How does an antibody grip a surface where charged and oily side chains lie side by side? This site on a DUF2867 domain-containing protein from Paracoccaceae sets glutamates and arginines among leucines and valines, across a helix, a strand and nearby loops. A binder must cover the nonpolar patches while leaving the charges either a partner or access to water.

The target sequence is: MTTTSLPRHAHIWPRVAPGDFLDTYSIATPLSARQALELALRSPNWAQSLLRLRDALVRPLGLKTASSNGQLGFPVEYETEEEVLIGMDDRHLDFRITVLKQDGIVHIATWVHRNNALGRVYLALVMPFHKLILQSAVKRIAAAG

The starting antibody Fv is: VH: QVQLTESGPGLVAPSQSLSITCTVSGFSLSKHTVHWVRQPPGKGLEWLVVIFSKGKTYYNSALKSRLSISKDNSKSQVFLKMNSLQTDDTAMYYCARLLLDYYWGQGTTLTVSS VL: DIELTQSPATLSVTPGDSVSLSCRASQSVKKLLHWYQQKSHESPRLLIKYADFLESGIPSRFSGSGSGTDFTLSINSVETEDFGMYFCQQDLDDSYTFGGGTKLEIK

Here is the predicted structure of the unmutated complex.
Amino acid sequence: MTTTSLPRHAHIWPRVAPGDFLDTYSIATPLSARQALELALRSPNWAQSLLRLRDALVRPLGLKTASSNGQLGFPVEYETEEEVLIGMDDRHLDFRITVLKQDGIVHIATWVHRNNALGRVYLALVMPFHKLILQSAVKRIAAAG
Amino acid sequence: QVQLTESGPGLVAPSQSLSITCTVSGFSLSKHTVHWVRQPPGKGLEWLVVIFSKGKTYYNSALKSRLSISKDNSKSQVFLKMNSLQTDDTAMYYCARLLLDYYWGQGTTLTVSS
Amino acid sequence: DIELTQSPATLSVTPGDSVSLSCRASQSVKKLLHWYQQKSHESPRLLIKYADFLESGIPSRFSGSGSGTDFTLSINSVETEDFGMYFCQQDLDDSYTFGGGTKLEIK
Repeated sequence: MTTTSLPRHAHIWPRVAPGDFLDTYSIATPLSARQALELALRSPNWAQSLLRLRDALVRPLGLKTASSNGQLGFPVEYETEEEVLIGMDDRHLDFRITVLKQDGIVHIATWVHRNNALGRVYLALVMPFHKLILQSAVKRIAAAG
Repeated sequence: QVQLTESGPGLVAPSQSLSITCTVSGFSLSKHTVHWVRQPPGKGLEWLVVIFSKGKTYYNSALKSRLSISKDNSKSQVFLKMNSLQTDDTAMYYCARLLLDYYWGQGTTLTVSS
Repeated sequence: DIELTQSPATLSVTPGDSVSLSCRASQSVKKLLHWYQQKSHESPRLLIKYADFLESGIPSRFSGSGSGTDFTLSINSVETEDFGMYFCQQDLDDSYTFGGGTKLEIK
């Protein structure tokens, strides 16, 4: 598991402005971008408990946590054979999670644009949870490959 | 609201060609992937083909010689063509999204009979 | 293409029974195997992804196991709403082969 820069052809780059949060993890895997993203979003019971705690802590800030269709947490915005982009805009922050496959390497990136001071508070509150959940997700991807 | 709707001829004679259309709404074909899957009466599901947002396609290898897929992004339509129909091609034909968000159409029945 | 063989073809049970459905692949699909339920006159519904990850909203009485070529879907204490068809599916290298299905029916 390594932290690396997201390849410059990723679909997210036109959204990225100076000062935005962009965090990228990379792992070698035979899995497709689609498969890697789906595993990253499927958390074990202990991680589900952390996500419920995170949601309880941030709910007063108005975060959208599920798609209107109830099937996944976030809508799919863009999908190719090599790349998947999910996420949504919110009044306090906009975020995307993207997975890009290149040369046998999967790059998982989280982008956040903070719209106001409450968005900055929200990001600070969720950052420890994000790191733990993403590290678990990378391990799941490695084990499945 | 995401919706996929299949339409086709219903009844076709053997040796003829099938053309069925999936009309989508609530999403853009320039950004999403669509699959075709069929189900013969009383039998299981058979995956046919996928078309990705940028046009890359993969086919079921057993049927590849008879299948083609295309789309028109501006019309929000995906097209499935199958040549040399036989009676065992009789099935319900579905278009679907099969990534994270799972959406299936209601299906359209094709009967191949003389 | 990778063939998936499901067994048994039909499984007749009484509500409350616990059952296991088998899916065998012609070559290793690692953990890239998924399970669907299809009730009469409905489109398929995803139950389990990647062998053992339960979809959101699916009752915990469903579980999956296996890797490589041998996979199992288990239902603890079958309920009347569980009767229908069950399909396994693999997606190694964007090939999306389905199994032939197992019919779960009331005894």

Every structure and binding outcome here comes from computation, not experiment. Numbering is sequential along each chain, and binder residues are marked VH or VL.

In the starting design, VH faces target residues V76 to E81, VL faces the stretch from R34 to R42, and CDR-H3 reaches both. This design is our initial running best.

With VL F53->M, would the binder hold the target more firmly?

Result: No, about as firmly as before, by prediction. Phenylalanine in CDR-L2 rests against target R42, and methionine does the same, so this contact seems not to need a ring. We keep phenylalanine.

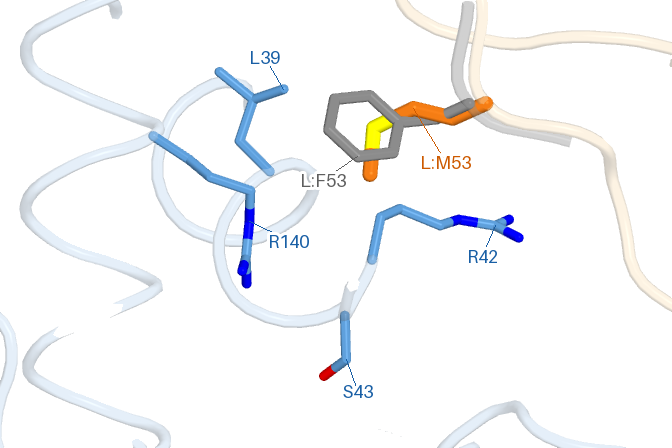
VL F53->M near target L39, R42, S43 and R140, with the old side chain gray, the new one orange and target residues blue. Dashes in these pictures mark polar contacts in a single prediction; only those that persist from model to model count as bonds in the text.

Does VL S56->G improve binding, or is it a liability?

Result: Neither; it is predicted to be neutral. This CDR-L2 position makes no lasting target contact as serine or glycine. The running best stands.

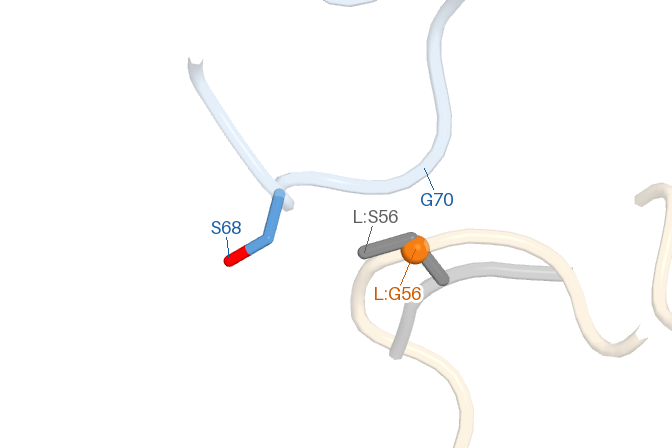
VL S56->G with target S68 and G70.

Would VH F52->H disrupt binding?

Result: No, modelled binding looks undisturbed. Phenylalanine in CDR-H2 lies against target T80 and E81, while the smaller histidine ring keeps only E81. New contacts from VH K56 to target E81 and VH L99 to target V76 may compensate. The substitution is not kept.

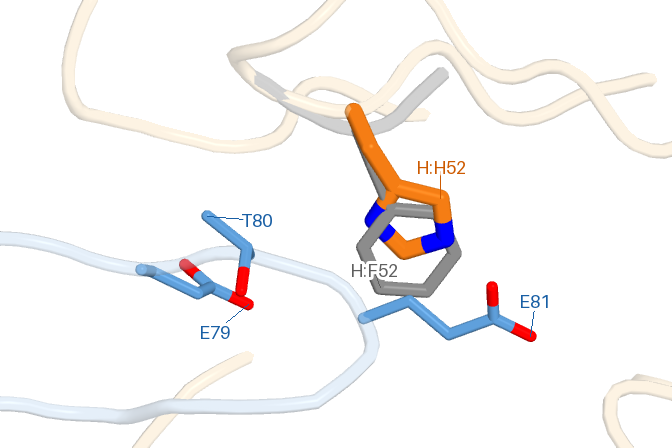
VH F52->H beside target E79, T80 and E81.

Can you tell whether VH D101->G improves or worsens binding?

Result: It improves predicted binding. The CDR-H3 aspartate sits against target V76, and glycine gives up that contact. Meanwhile VH L99 reaches target V76, VH Y102 meets target E38, and VL K30 touches target G145. Plausibly, a carboxylate is costly beside a nonpolar valine, and glycine lets the loop settle. This variant becomes the running best.

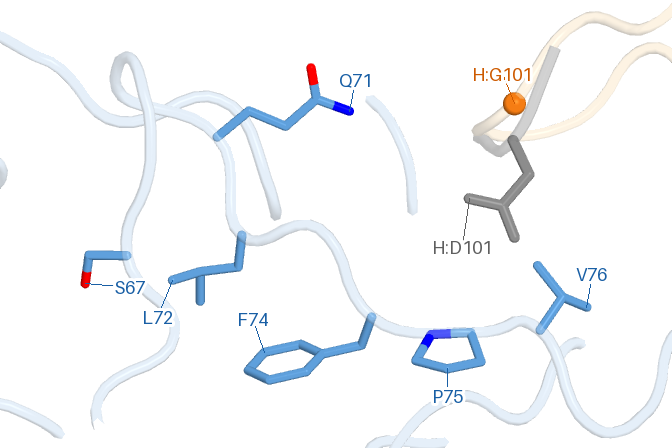
VH D101->G near target Q71, L72, F74 and V76.

Would VH L100->R give a firmer hold?

Result: No, the predicted hold is far weaker. This CDR-H3 leucine nestles against target E38, L41 and V76, and its backbone hydrogen-bonds to E38. With arginine, no reliable bound arrangement emerges. A nearby glutamate might seem inviting, but the charge probably lands among nonpolar groups. Leucine stays.

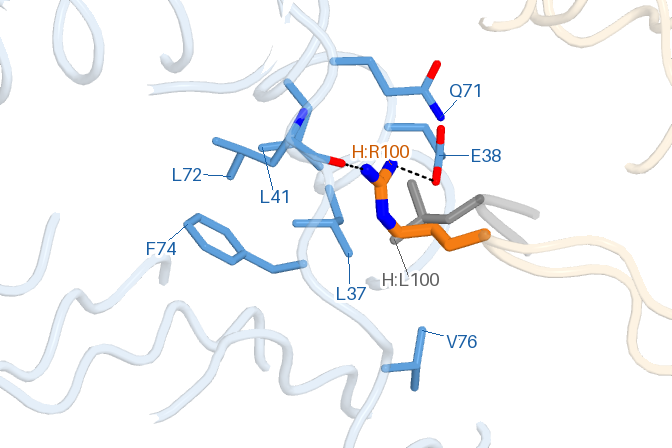
VH L100->R among target L37, E38, L41, F74 and V76.

Is VH L99->R an asset or a liability?

Result: A severe liability, by prediction. Leucine here in CDR-H3 touches target R34, E38, V76, E79 and V84, whereas the arginine variant cannot be placed with confidence. Charged residues have hydrocarbon stems that leucine can cover. Arginine would likely bury its own charge close to target R34, so leucine remains.

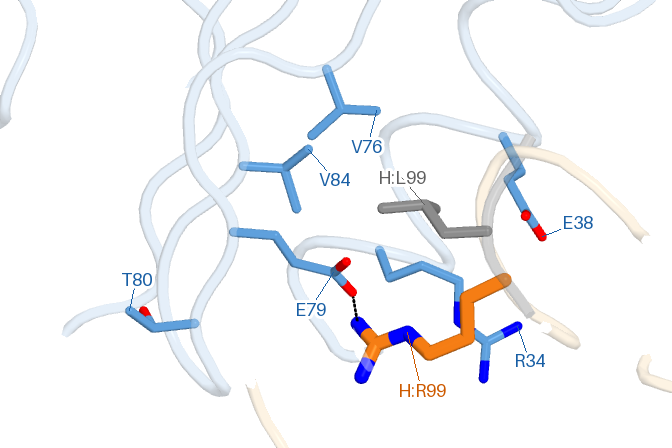
VH L99->R among target R34, E38, V76, E79 and V84.

Does VH F52->Q disrupt binding?

Result: Yes, predicted binding is badly disrupted. The ring's contacts with target T80 and E81 give way to an uncertain pose. Since histidine is tolerated, polarity alone is an unlikely cause; flexible glutamine probably cannot replace a flat aromatic face. Phenylalanine stays.

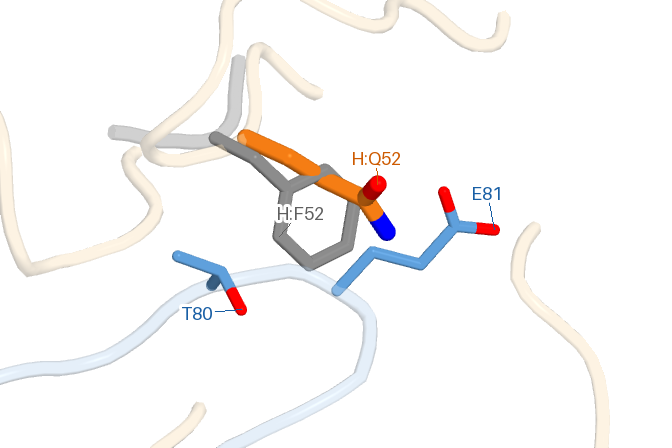
VH F52->Q beside target T80 and E81, with the variant overlaid on the earlier design's pose.

Will VH S53->Y improve or worsen binding?

Result: It greatly worsens computed binding. This CDR-H2 serine hydrogen-bonds to the backbone of target E79, and the tyrosine variant finds no dependable fit. Tyrosine has a hydroxyl too, but at the end of a ring that is probably too bulky for so close an approach. We keep serine.

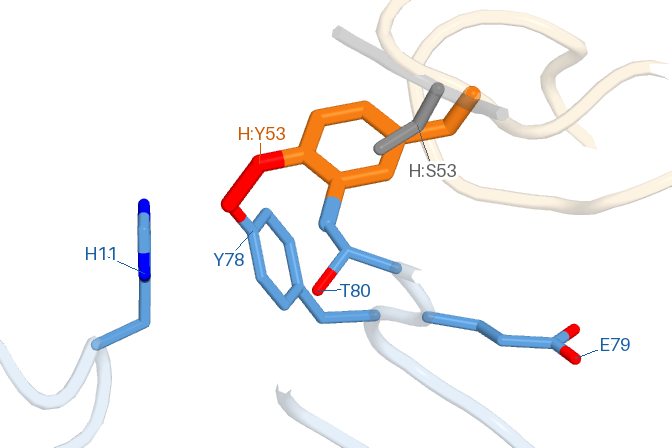
VH S53->Y near target H11, Y78, E79 and T80.

Given VH S53->I, would the binder hold on more firmly?

Result: No, less firmly, in the model. Isoleucine trades the serine's hydrogen bond for packing against target Y78, E79 and T80. VH T33 gains contact with target E79 and VH K56 pairs with target E81, but VH K31 leaves target Y78 and VH L100 stops packing against target E38. Both replacements suggest that this position needs a small hydrogen-bonding side chain, and serine stays.

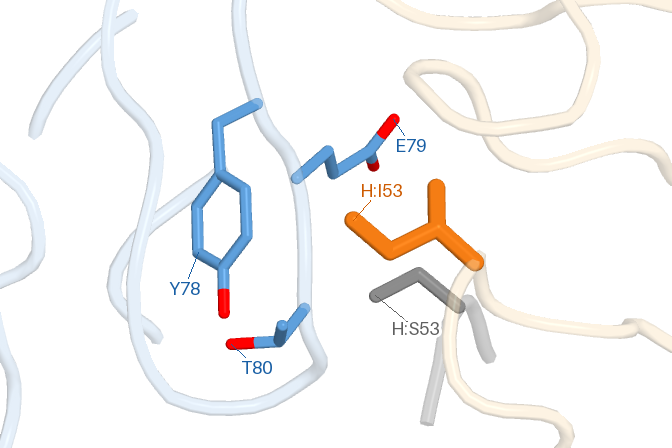
VH S53->I beside target Y78, E79 and T80.

Does VH F52->Y help binding, or hinder it?

Result: Neither; the prediction is neutral. Tyrosine covers target T80 and E81 as phenylalanine does. VH K56 gains a salt bridge to target E81, while VH L100 and Y102 lose their packing against target E38. An aromatic ring is what the tolerated residues here share. The running best is unchanged.

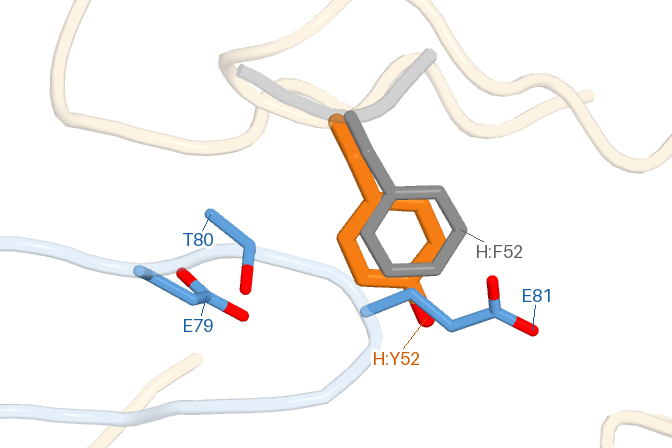
VH F52->Y beside target E79, T80 and E81.

Would VH L100->K disturb binding?

Result: Yes, modelled binding suffers severely. Leucine fits against target E38, L41 and V76, but lysine yields no trustworthy complex. It echoes arginine, reinforcing the inference that this largely nonpolar niche rejects a positive charge. Leucine is retained.

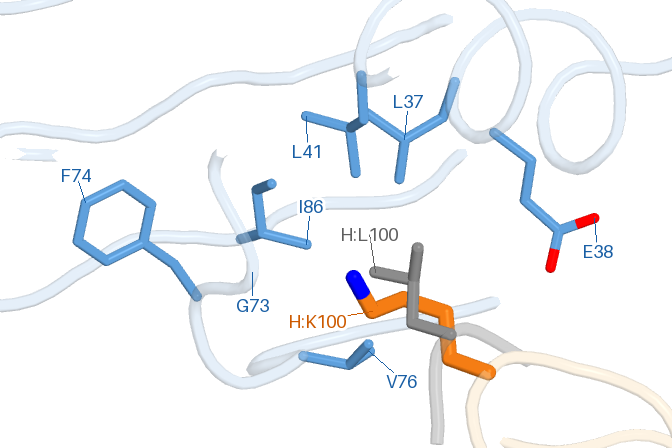
VH L100->K among target L37, E38, L41, V76 and I86.

Can you say whether VL D52->Q improves or worsens binding?

Result: Neither; it looks neutral in the prediction. In the running best, this CDR-L2 aspartate forms a salt bridge with target R42, while glutamine makes no lasting contact. VL E55 pairs with that arginine instead, which may cover the loss, and VH Y102 slips off target E38. We keep aspartate.

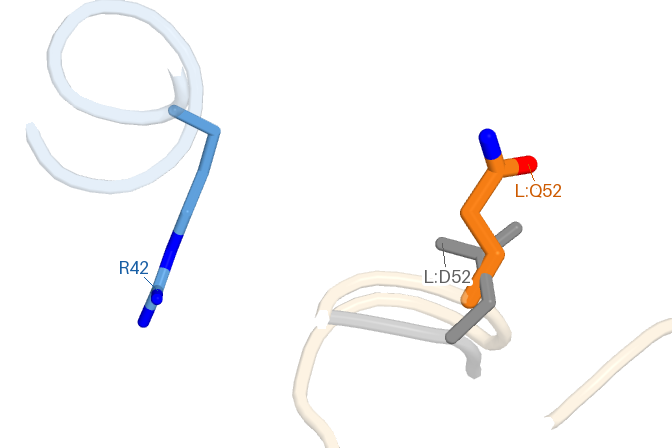
VL D52->Q with target R42.

With VH K54->D, would the hold be firmer?

Result: Yes, it is predicted to be firmer. Both residues at this CDR-H2 position touch target T80, so the direct contact does not explain the gain, and an added acid near glutamates is hardly an obvious benefit.

The neighbors offer a clue. VH S53 gains a backbone-to-backbone hydrogen bond with target E79, VH T33 packs against that same residue, and VH K56 forms a salt bridge with target E82. Against this, VH K31 loses target Y78, VH H32 loses its hydrogen bond to target V76, and VH L99 also leaves V76. Perhaps the loop seats better along the target backbone. This variant becomes the running best.

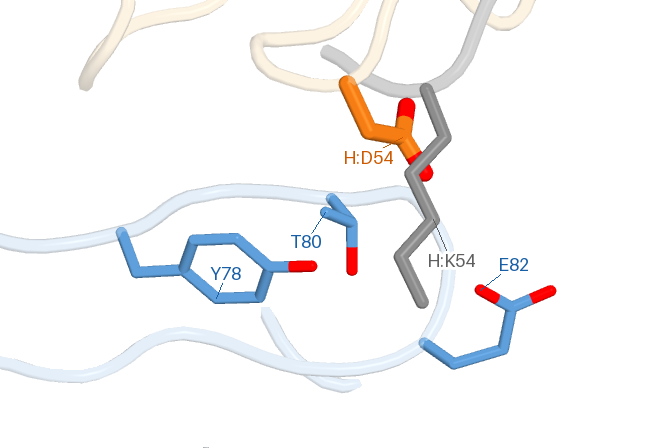
VH K54->D near target Y78, T80 and E82.

Is VH L99->F an improvement or a liability?

Result: Neither; computed binding is about the same. Phenylalanine keeps leucine's contacts with target R34, E38 and E79 and adds V84. Gains elsewhere include a hydrogen bond from VH Y102 to target R42, but the salt bridges from VL D52 to target R42 and VL D91 to target R34 disappear. A larger nonpolar residue seems to fit where arginine does not, without net profit. Leucine stays.

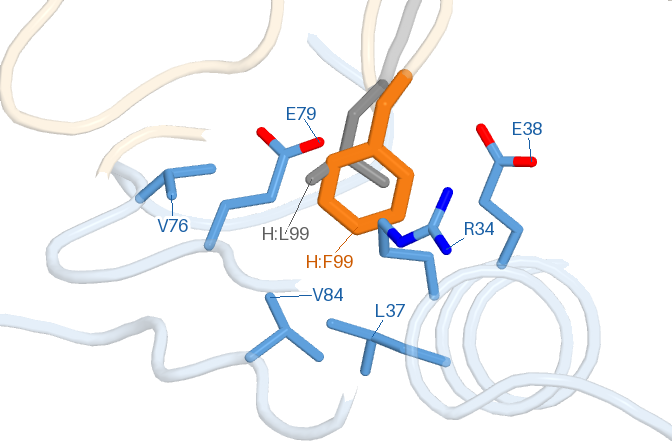
VH L99->F among target R34, E38, V76, E79 and V84.

Would VL K49->R disrupt binding?

Result: No, predicted binding looks undisturbed. Either side chain at this framework position forms a salt bridge with target E38. VH L99 and L100 pick up target V76 and L72, respectively, with no clear benefit. Lysine is kept.

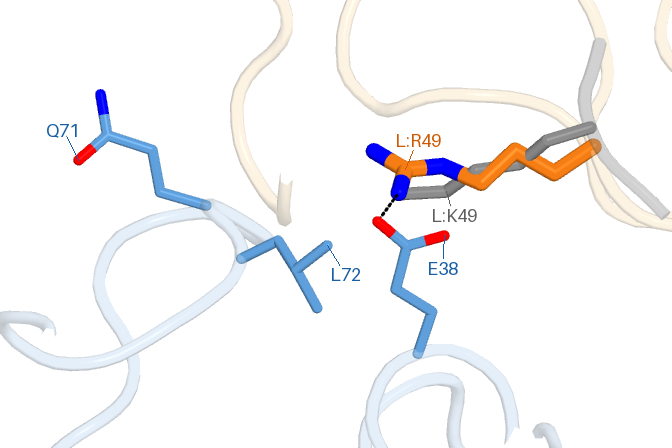
VL K49->R near target E38, Q71 and L72.

The best design overall carries VH D101->G + VH K54->D. It is predicted to bind better than the start, and its interface is modelled with confidence.

Its sequence is: VH: QVQLTESGPGLVAPSQSLSITCTVSGFSLSKHTVHWVRQPPGKGLEWLVVIFSDGKTYYNSALKSRLSISKDNSKSQVFLKMNSLQTDDTAMYYCARLLLGYYWGQGTTLTVSS VL: DIELTQSPATLSVTPGDSVSLSCRASQSVKKLLHWYQQKSHESPRLLIKYADFLESGIPSRFSGSGSGTDFTLSINSVETEDFGMYFCQQDLDDSYTFGGGTKLEIK

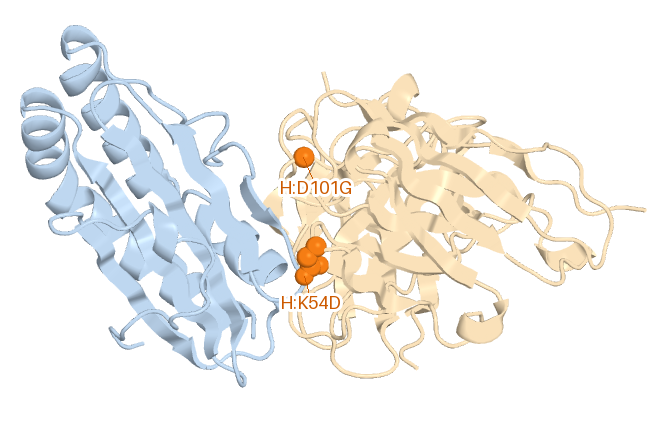
The whole final complex, with the target pale blue, the binder pale orange and the side chains that differ from the start as orange spheres.

So what does this target want? The predictions favor nonpolar side chains at the center: leucine at VH 100 against target L41, and leucine or phenylalanine at VH 99 among target R34, E38 and E79. Along target E79 to E81, they favor an aromatic ring at VH 52 and a small serine at VH 53 that bonds to the backbone. They also prefer glycine to aspartate at VH 101 and aspartate to lysine at VH 54, apparently through effects on neighboring residues.

Around that center, target E38 pairs with lysine or arginine at VL 49. VL D91 pairs with target R34, and VH T33 and Y58 hydrogen-bond to target E79 and E81, though these three binder positions remain untested. VL 52, 53 and 56 accept the substitutions tried.

The predictions warn against positive charge at VH 99 or 100, bulk at VH 53, and loss of the ring at VH 52, however inviting the nearby glutamates make a charged or polar side chain look.